# Mutating a minibinder against ThsB

A tryptophan in a surface loop was the most distinctive residue of this site on the Thoeris protein ThsB, a TIR-like domain-containing protein. Around it lay other aromatic rings, basic side chains on a helix and serine-bearing loops. A 69-residue minibinder faced this surface mainly with its second and third helices.

Target sequence: MTKRQVFFSFHYDNDNWRAGQVRKMGKVDSSSTFSDNDWEEVKEKSESKIKEWIDEQLNKRSCLVVLIGEKTANRKWINYEIKKAYELNKGIVGIYIHKLKNSSGEQDNKGENPFDYLILKGEKLSKNVKCFDSGYSSSKYVYSDIKDNIEDLIEHGIEHKPPTW

Starting binder: QDLDYDEASKRALAEEFLEAAKGTKSDSEKFDVMAAFLKEKFPGGSVYAKFELAQELFSTAVEIVEERQ

Computed backbone of the complex, before any changes:
């Protein structure tokens, strides 16, 4: 079977090194997100162009995977990506990555669940989205735990999409 | 422009990035270096193509750093 085509949504400025580790696991084909980055050339684009790009990338993908760090919840573009994935009837899952080390070798605190910030059809989206949160404390074991579970998590998310009514 | 590199070329770029990022202390600093690095390397390139390459180079950079440990 070919790898699933996914869209990673994360706080790029805080978590790019952690996202790089997840991508390196080699279990999925992914694109990155424009969410909450301060890249000057991206900031020159209009909101409509950014939305167009996100919509185009999500349409090509089977599942949105939110990589949840300390600063991920309640971010404008991450919220847009989550809502759009729901509207397009894509798989939606979360992975807590705060225990992976950043480029300075530091772990972060667990952040809020970003799916708590979206109310769709009168219900918090978090009630219908599975998030994987490794129980290990060591970043090495967390890495292996995510690697061993990411494919099954994504398949579950695709099979059990949030209701669109 | 299409920035489609084989693995050896991506690795060479990631090593150049890591040299440019020498002495940085945070992911935020490394992100700033990556943005400047790709702007200099591909001054006329699509920002979206550069952003996609950046994620690949970060993953390759992680791999290189882990190999050195």
């Amino acid at each position: 079977m070919t790898k699933r085509q996914v869209f990673f949504s994360f706080h790029y400025d805080n978590d790019n090194w952690r996202a790089g580790q997840v991508r390196k696991m080699g279990k999925v084909d992914s694109s990155s997100t424009f969410s909450d980055n301060d890249w000057e050339e991206v900031k020159e684009k209009s909101e409509s162009k950014i939305k167009e790009w996100i919509d185009e990338q999500l349409n090509k993908r089977s599942c949105l995977v939110v990589l949840i760090g300390e600063k991920t919840a309640n971010r404008k573009w991450i919220n847009y990506e989550i809502k759009k994935a729901y509207e397009l009837n894509k798989g939606i899952v979360g992975i807590y990555i705060h225990k992976l080390k950043n480029s300075s070798g530091e772990q972060d605190n667990k952040g809020e669940n970003p799916f708590d910030y979206l109310i769709l059809k009168g219900e918090k989206l978090s009630k219908n989205v599975k998030c994987f949160d490794s129980g290990y404390s060591s970043s090495k074991y967390v890495y292996s735990d995510i690697k061993d579970n990411i494919e099954d998590l994504i398949e579950h998310g695709i099979e059990h999409k949030p209701p669109t009514w | 422009q299409d920035l489609d590199y084989d693995e050896a070329s991506k690795r060479a770029l990631a090593e150049e990035f890591l040299e440019a990022a020498k002495g940085t202390k945070s992911d935020s600093e490394k992100f700033d270096v990556m943005a400047a690095f790709l702007k200099e390397k591909f001054p006329g390139g699509s920002v979206y193509a550069k952003f996609e390459l950046a994620q690949e180079l970060f993953s390759t950079a992680v791999e290189i750093v882990e190999e050195r440990q």

All structures and binding outcomes here came from prediction rather than measurement. Each design was built from, and compared with, the best so far, called the working design.

## Ser59Trp

With Ser59Trp, recognition of the target was predicted to deteriorate. The serine, in the binder's third helix, had hydrogen-bonded to the backbone of target Gly20. Tryptophan gave up that bond and reached target Phe8, Phe10, Asn16 and Ala19, while binder Gln55 lost its hydrogen bond to target Arg23. The large ring may have won its contacts by displacing its neighbours, and it was dropped.

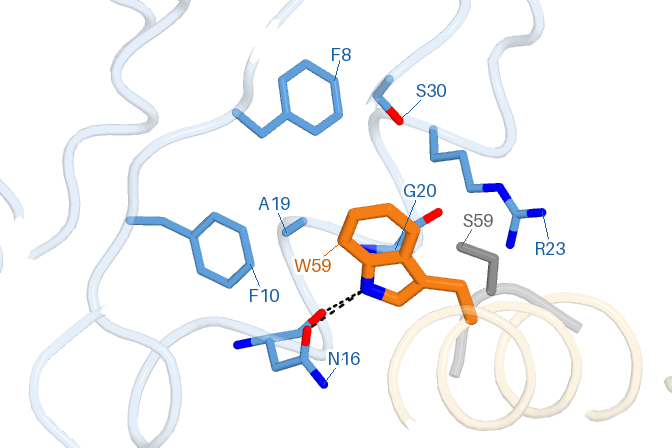
Ser59Trp near target Phe8, Phe10, Gly20 and Arg23, with the old side chain gray, the new one orange and target residues blue. Throughout, dashed lines are the polar contacts of just the one model drawn; the text follows the consensus of the predictions, so the two can differ.

## Lys39Thr and Phe58Ser

The modelled interface after Lys39Thr and Phe58Ser was much less stable, and both were discarded. Binder position 39, in the second helix, only grazed target Glu41 with either residue. At position 58, in the third, packing against target Asn16 became a hydrogen bond. Losing the ring's broad surface was the likelier cost, though the mutations were not separated.

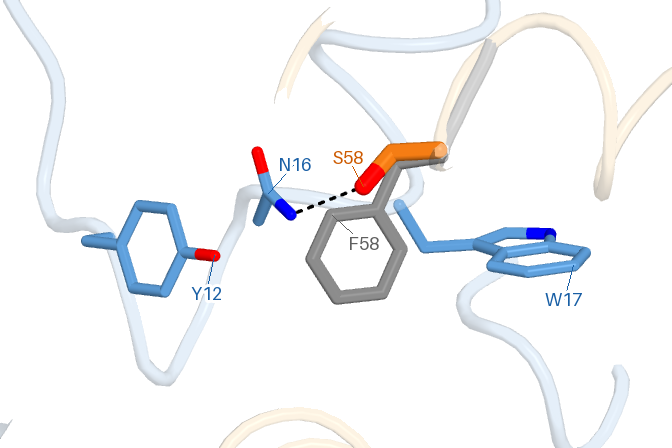
Phe58Ser beside target Tyr12, Asn16 and Trp17.

## Asp27Gly and Val47Ile

Weaker binding was computed for Asp27Gly with Val47Ile, so neither was kept. The binder's aspartate, early in the second helix, had hydrogen-bonded to target Ser103 and the backbone of target Trp17. Glycine retained only a main-chain bond to target Asn16. Isoleucine, in the third helix, added packing on target Val42 and Trp53, perhaps too little to repay the lost polar bonds.

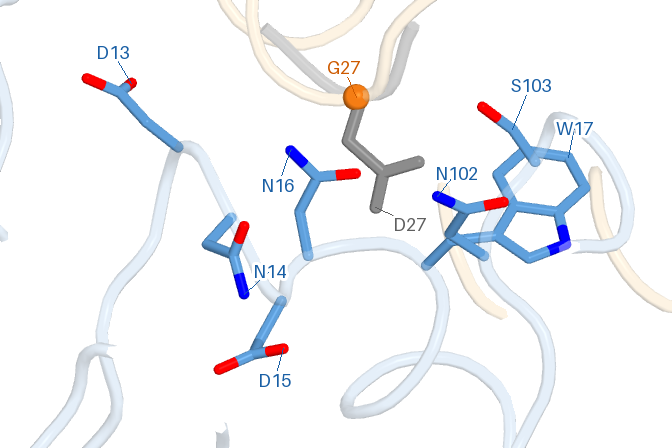
Asp27Gly among target Asn16, Trp17 and Ser103.

## Tyr48Ala and Ser59Gln

Compared with the working design, Tyr48Ala with Ser59Gln was predicted to reduce affinity sharply and was set aside. The binder's tyrosine had rested on target Phe34 and Trp53, and its serine on target Gly20 and Arg23. The variant could not be placed reliably, so neither the missing ring nor the longer side chain could be singled out.

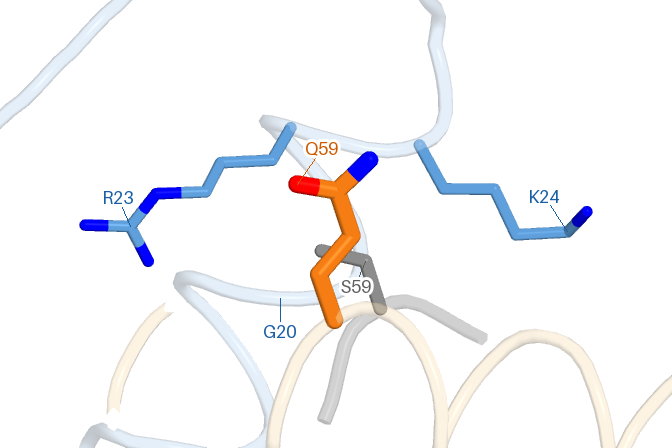
Ser59Gln with target Gly20, Arg23 and Lys24.

## Ala61Val

Taken alone, Ala61Val was expected to bind far less tightly, and alanine stayed. Both residues packed from the third helix onto target Trp17, and binder Gln55 lost its hydrogen bond to target Arg23. These contacts hardly explained so large a drop. Valine branches next to the backbone and may have fitted a close-packed helical position poorly.

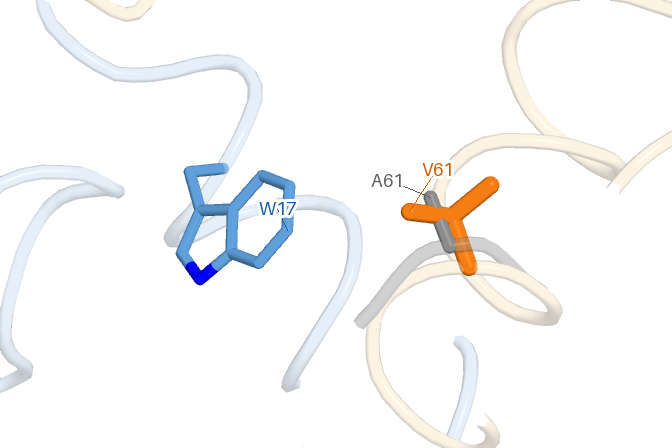
Ala61Val against target Trp17.

## Val62Ser

Recognition was predicted to worsen with Val62Ser, which was not retained. The binder's valine had covered target Trp17, Gly20, Gln21 and Lys24, whereas serine touched only Trp17. Binder Glu63 gained a salt bridge to Lys24, but this stretch of target helix apparently preferred a nonpolar cover.

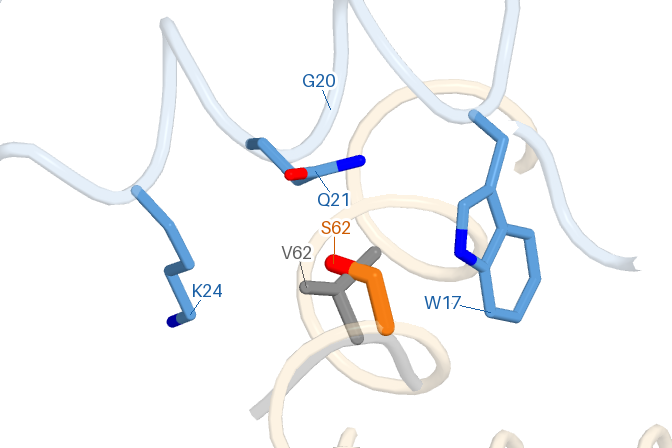
Val62Ser facing target Trp17, Gly20, Gln21 and Lys24.

## Gln55Leu

The modelled interface after Gln55Leu was much more stable. Glutamine, midway along the binder's third helix, had hydrogen-bonded to target Arg23 and Ser32. Leucine abandoned those bonds and packed on target Ala19 and Arg23. Polar groups must shed water to pair, so burying a nonpolar side chain here plausibly paid better. This became the working design.

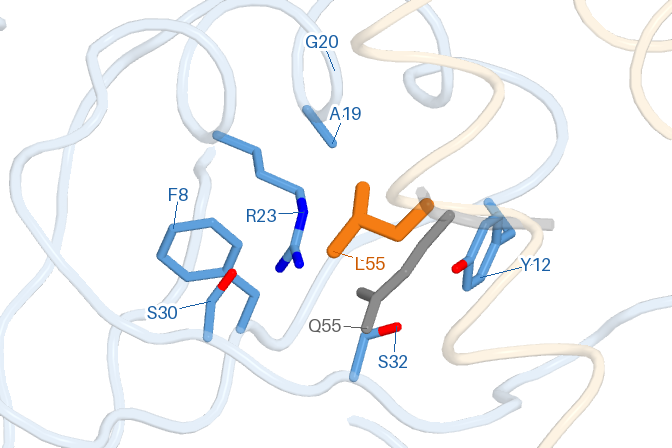
Gln55Leu beside target Ala19, Arg23 and Ser32.

## Ser28Lys and Phe51Leu

Tighter binding was computed for Ser28Lys with Phe51Leu. In the binder's second helix, lysine preserved a main-chain bond with target Asp13, packed against that residue and formed a salt bridge with target Asp38. Leucine, in the third, stayed on target Tyr12, Phe34 and Trp39, traded Val42 for Asn37 and added a backbone bond to Tyr12. Either charge pairing or a better nonpolar fit could have helped, and both mutations were carried forward.

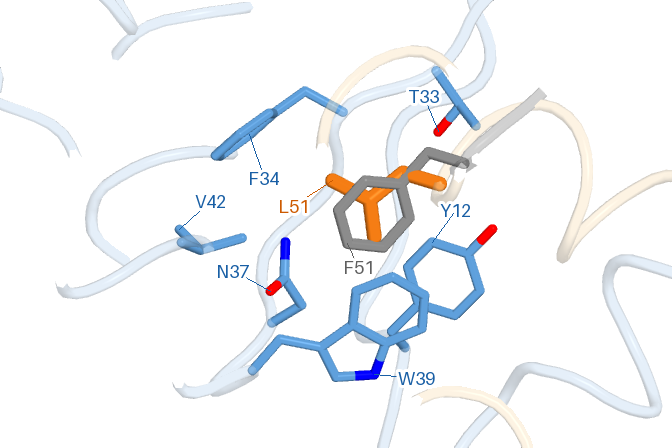
Phe51Leu among target Tyr12, Phe34, Asn37 and Trp39.

## Ser26Thr and Glu63Arg

Relative to the working design, Ser26Thr with Glu63Arg was predicted to lower affinity greatly and was rejected. Binder loop position 26 remained at the fringe of target Ser103 and Ser104. Arginine packed against target Lys24, bringing like charges together, and binder Lys28 lost its salt bridge. Repulsion was a possible cause, but was not isolated.

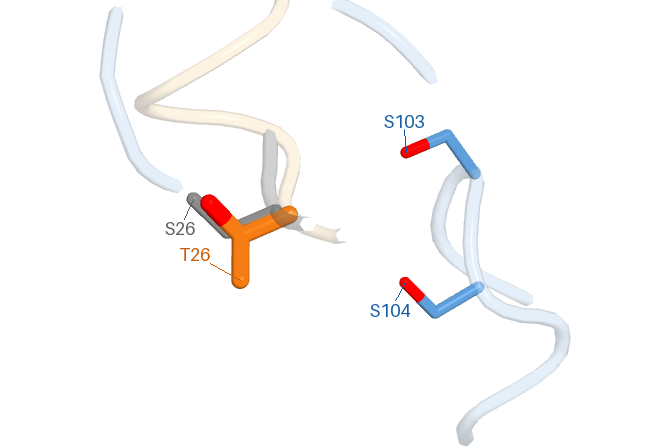
Ser26Thr near target Ser103 and Ser104.

## Leu55Ile

On its own, Leu55Ile was expected to bind less tightly, so leucine remained. In the working design, the binder's leucine now touched target Phe10, Ala19, Arg23 and Thr33, with a backbone bond to Tyr12. Isoleucine kept only Ala19 and Arg23. Since the two are isomers, the position seemed to reward shape as well as hydrophobicity.

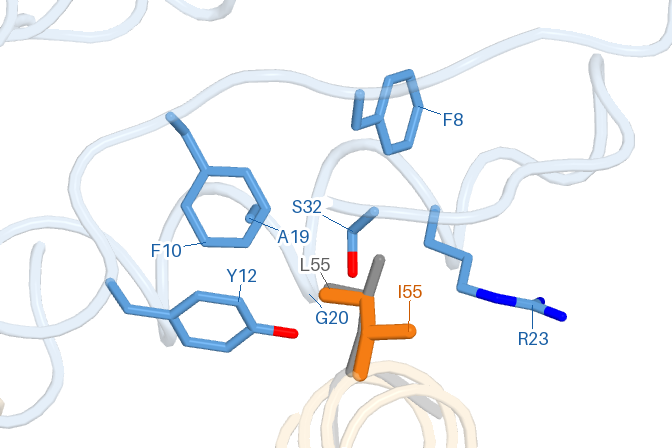
Leu55Ile near target Phe10, Tyr12, Ala19 and Arg23.

## Lys30Arg and Phe31Tyr

With Lys30Arg and Phe31Tyr, predicted recognition deteriorated severely, and both were dropped. In the binder's second helix, arginine held target Ser103 but lost lysine's packing on target Trp17. Tyrosine kept the ring's contacts and added hydrogen bonds to target Asn37 and Trp39. However, binder Asp27 and Lys28 lost bonds to the target backbone, suggesting that the larger pair unsettled the helix's seating.

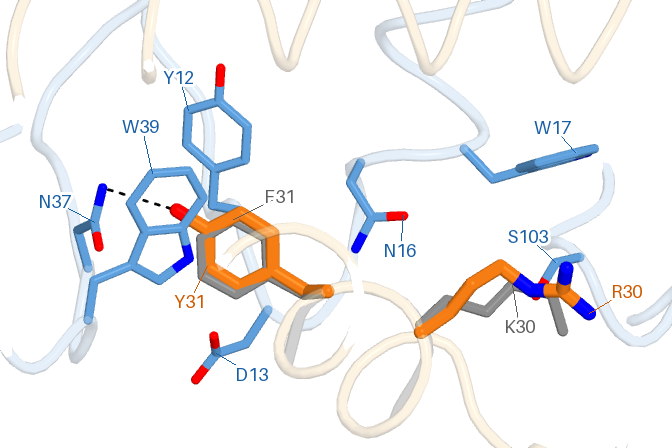
Phe31Tyr and Lys30Arg with target Tyr12, Trp17, Asn37, Trp39 and Ser103.

## Asp27Glu and Leu38Arg

The interface after Asp27Glu and Leu38Arg was predicted to be far less stable, and the pair was discarded. No dependable binding arrangement emerged. Glutamate kept the charge but may have been too long for the aspartate's bonds to target Trp17 and Ser103. Arginine, replacing a binder leucine that merely brushed target Trp39, could also have been responsible.

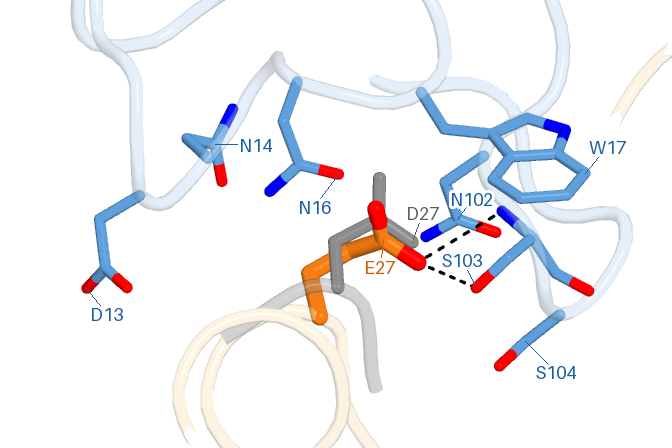
Asp27Glu with target Asn16, Trp17 and Ser103.

## Phe31Gly and Thr60Val

Stronger binding was computed for Phe31Gly with Thr60Val. Glycine surrendered the ring's packing on target Tyr12, Asp13, Asn37 and Trp39, leaving a backbone hydrogen bond to Tyr12. Binder position 60, in the third helix, had no lasting target contact before or after, and binder Lys28 lost its salt bridge. The contacts did not explain the gain, though removing bulk may have eased the fit. Both mutations entered the working design.

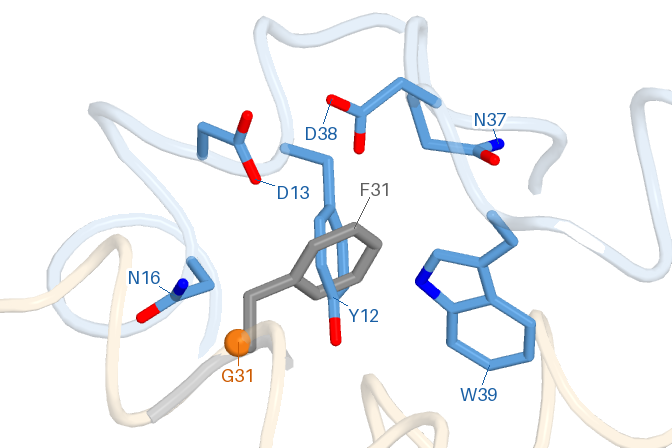
Phe31Gly near target Tyr12, Asp13, Asn37 and Trp39.

## Lys28Gln and Tyr48Phe

Against the working design, Lys28Gln with Tyr48Phe was predicted to roughly preserve affinity and was not adopted. Glutamine reproduced the lysine's contacts with target Asp13, and phenylalanine still packed on target Phe34, Ile50 and Trp53. Neither the charge nor the hydroxyl appeared essential at this stage.

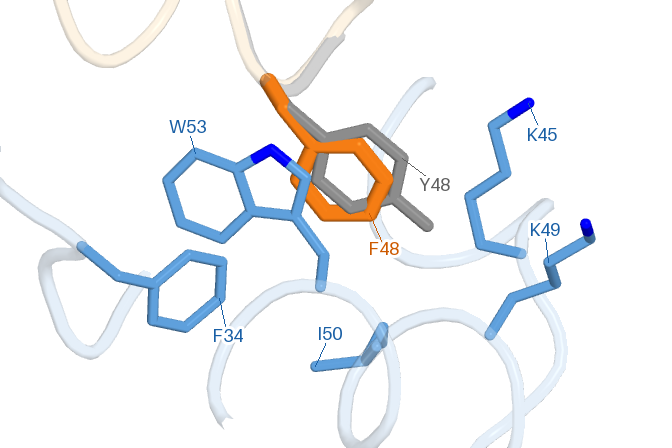
Tyr48Phe against target Phe34, Ile50 and Trp53.

## Lys30Asp and Glu66Gln

Taken together, Lys30Asp and Glu66Gln were expected to bind less tightly and were left out. Aspartate bonded to target Ser103 but lacked lysine's long carbon chain and its packing on target Trp17. Near the binder's C-terminus, glutamine reduced a salt bridge with target Lys24 to a hydrogen bond. Either loss could have mattered.

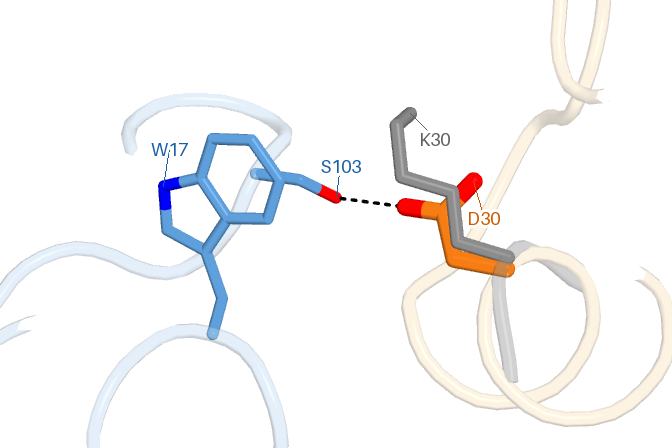
Lys30Asp beside target Trp17 and Ser103.

## Glu63Asn

With Glu63Asn, predicted recognition continued essentially unaltered, and glutamate stayed. It had only skimmed target Lys24, while asparagine packed against it and binder Ser59 lost its bond to target Gly20. Negative charge seemed dispensable at this peripheral position.

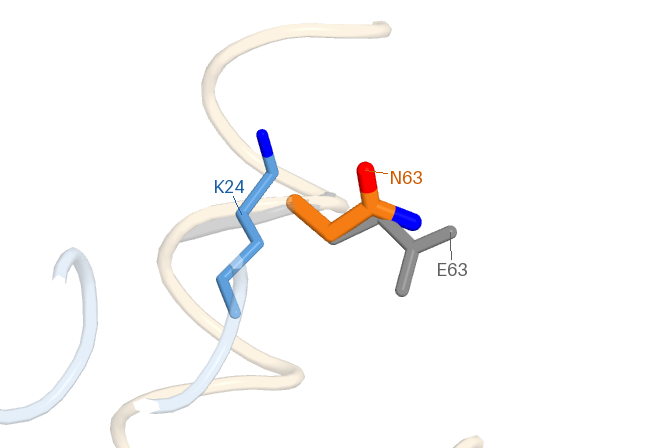
Glu63Asn next to target Lys24.

## Glu52Gln and Ser59Thr

The modelled interface after Glu52Gln and Ser59Thr was about as stable as before, so the working design stood. Glutamine withdrew from glutamate's packing on target Ser31, Ser32 and Trp53. Threonine lost serine's bonds to the target backbone but packed on target Arg23 and Lys24. Small size at binder position 59 may have mattered more than those bonds.

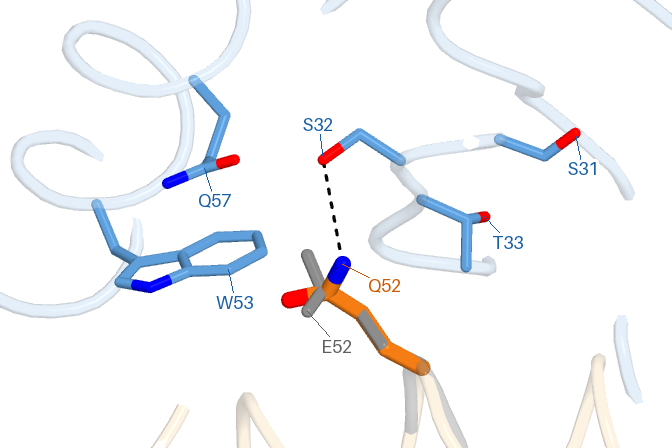
Glu52Gln near target Ser31, Ser32 and Trp53.

## Asp27Leu and Lys39Glu

Far weaker binding was computed for Asp27Leu with Lys39Glu, and neither was kept. The complex could not be modelled with confidence. Leucine could not supply the aspartate's side-chain bonds to target Ser103, and glutamate put a like charge where the binder's lysine had touched target Glu41. Both were plausible causes.

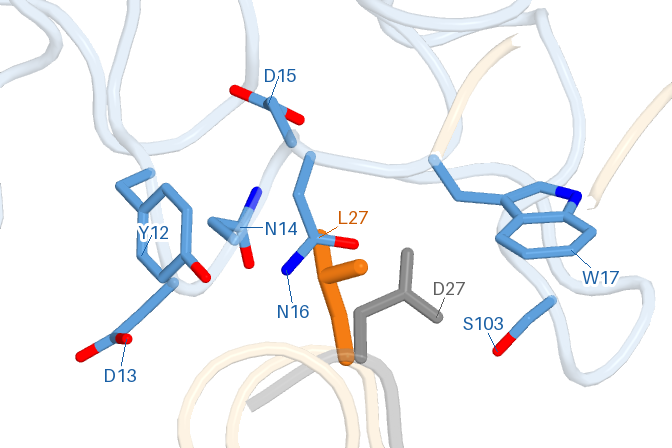
Asp27Leu, laid onto the earlier design's pose, near target Asn16, Trp17 and Ser103.

## Ala35Val and Glu52Gly

Compared with the working design, Ala35Val with Glu52Gly was predicted to leave affinity about the same and was not taken up. Valine, in the binder's second helix, stayed on target Trp39 and also reached Tyr12. Glycine lost nearly all the glutamate's contacts, only grazing target Ser32. Either both effects were small or they cancelled.

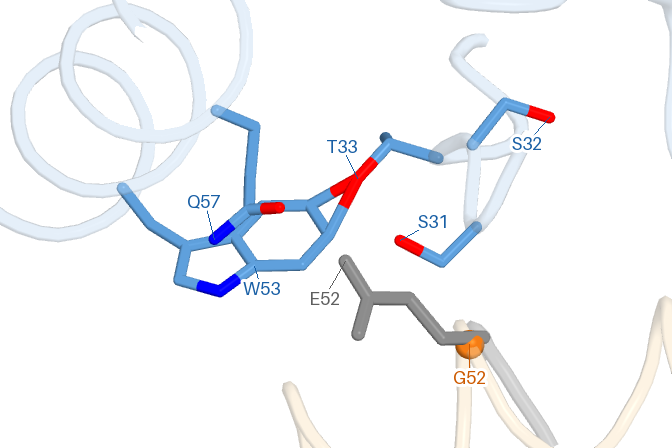
Glu52Gly near target Ser31, Ser32 and Trp53.

## What this target wants from a binder

The best design carried Ser28Lys, Phe31Gly, Phe51Leu, Gln55Leu and Thr60Val. Its interface was modelled with confidence, and its predicted binding was far better than at the start.

Final binder: QDLDYDEASKRALAEEFLEAAKGTKSDKEKGDVMAAFLKEKFPGGSVYAKLELALELFSVAVEIVEERQ

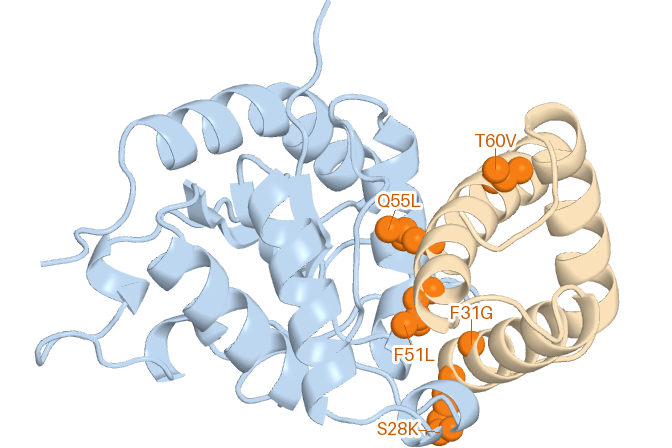
The final complex, with the target pale blue, the binder pale orange and side chains that differ from the start as orange spheres.

The predictions favored a well-fitted nonpolar face on the binder's third helix. The clearest case was leucine at position 55, against target Phe10, Ala19 and Arg23, where it outdid both glutamine and isoleucine. Binder Ala61 and Val62 suited target Trp17. Paired mutations gave weaker support to leucine at binder position 51, on target Phe34 and Trp39, and to aromatic rings at 48 and 58.

Polar contacts flanked this face. Binder Asp27 bonded to target Ser103, and every design replacing it fared worse, though each carried a second mutation. The favored designs also kept binder Lys30 on target Trp17 and Glu66 paired with target Lys24. Binder position 52 tolerated change, as did 63 with a neutral residue.

The predictions argued against bulk at binder position 59, valine at 61, serine at 62 and, more tentatively, enlarging positions 30 and 31 or placing like charges near target Lys24 and Glu41. Extra contacts alone did not ensure better predicted binding, which seemed to depend more on side chains that fitted without disturbing their neighbours.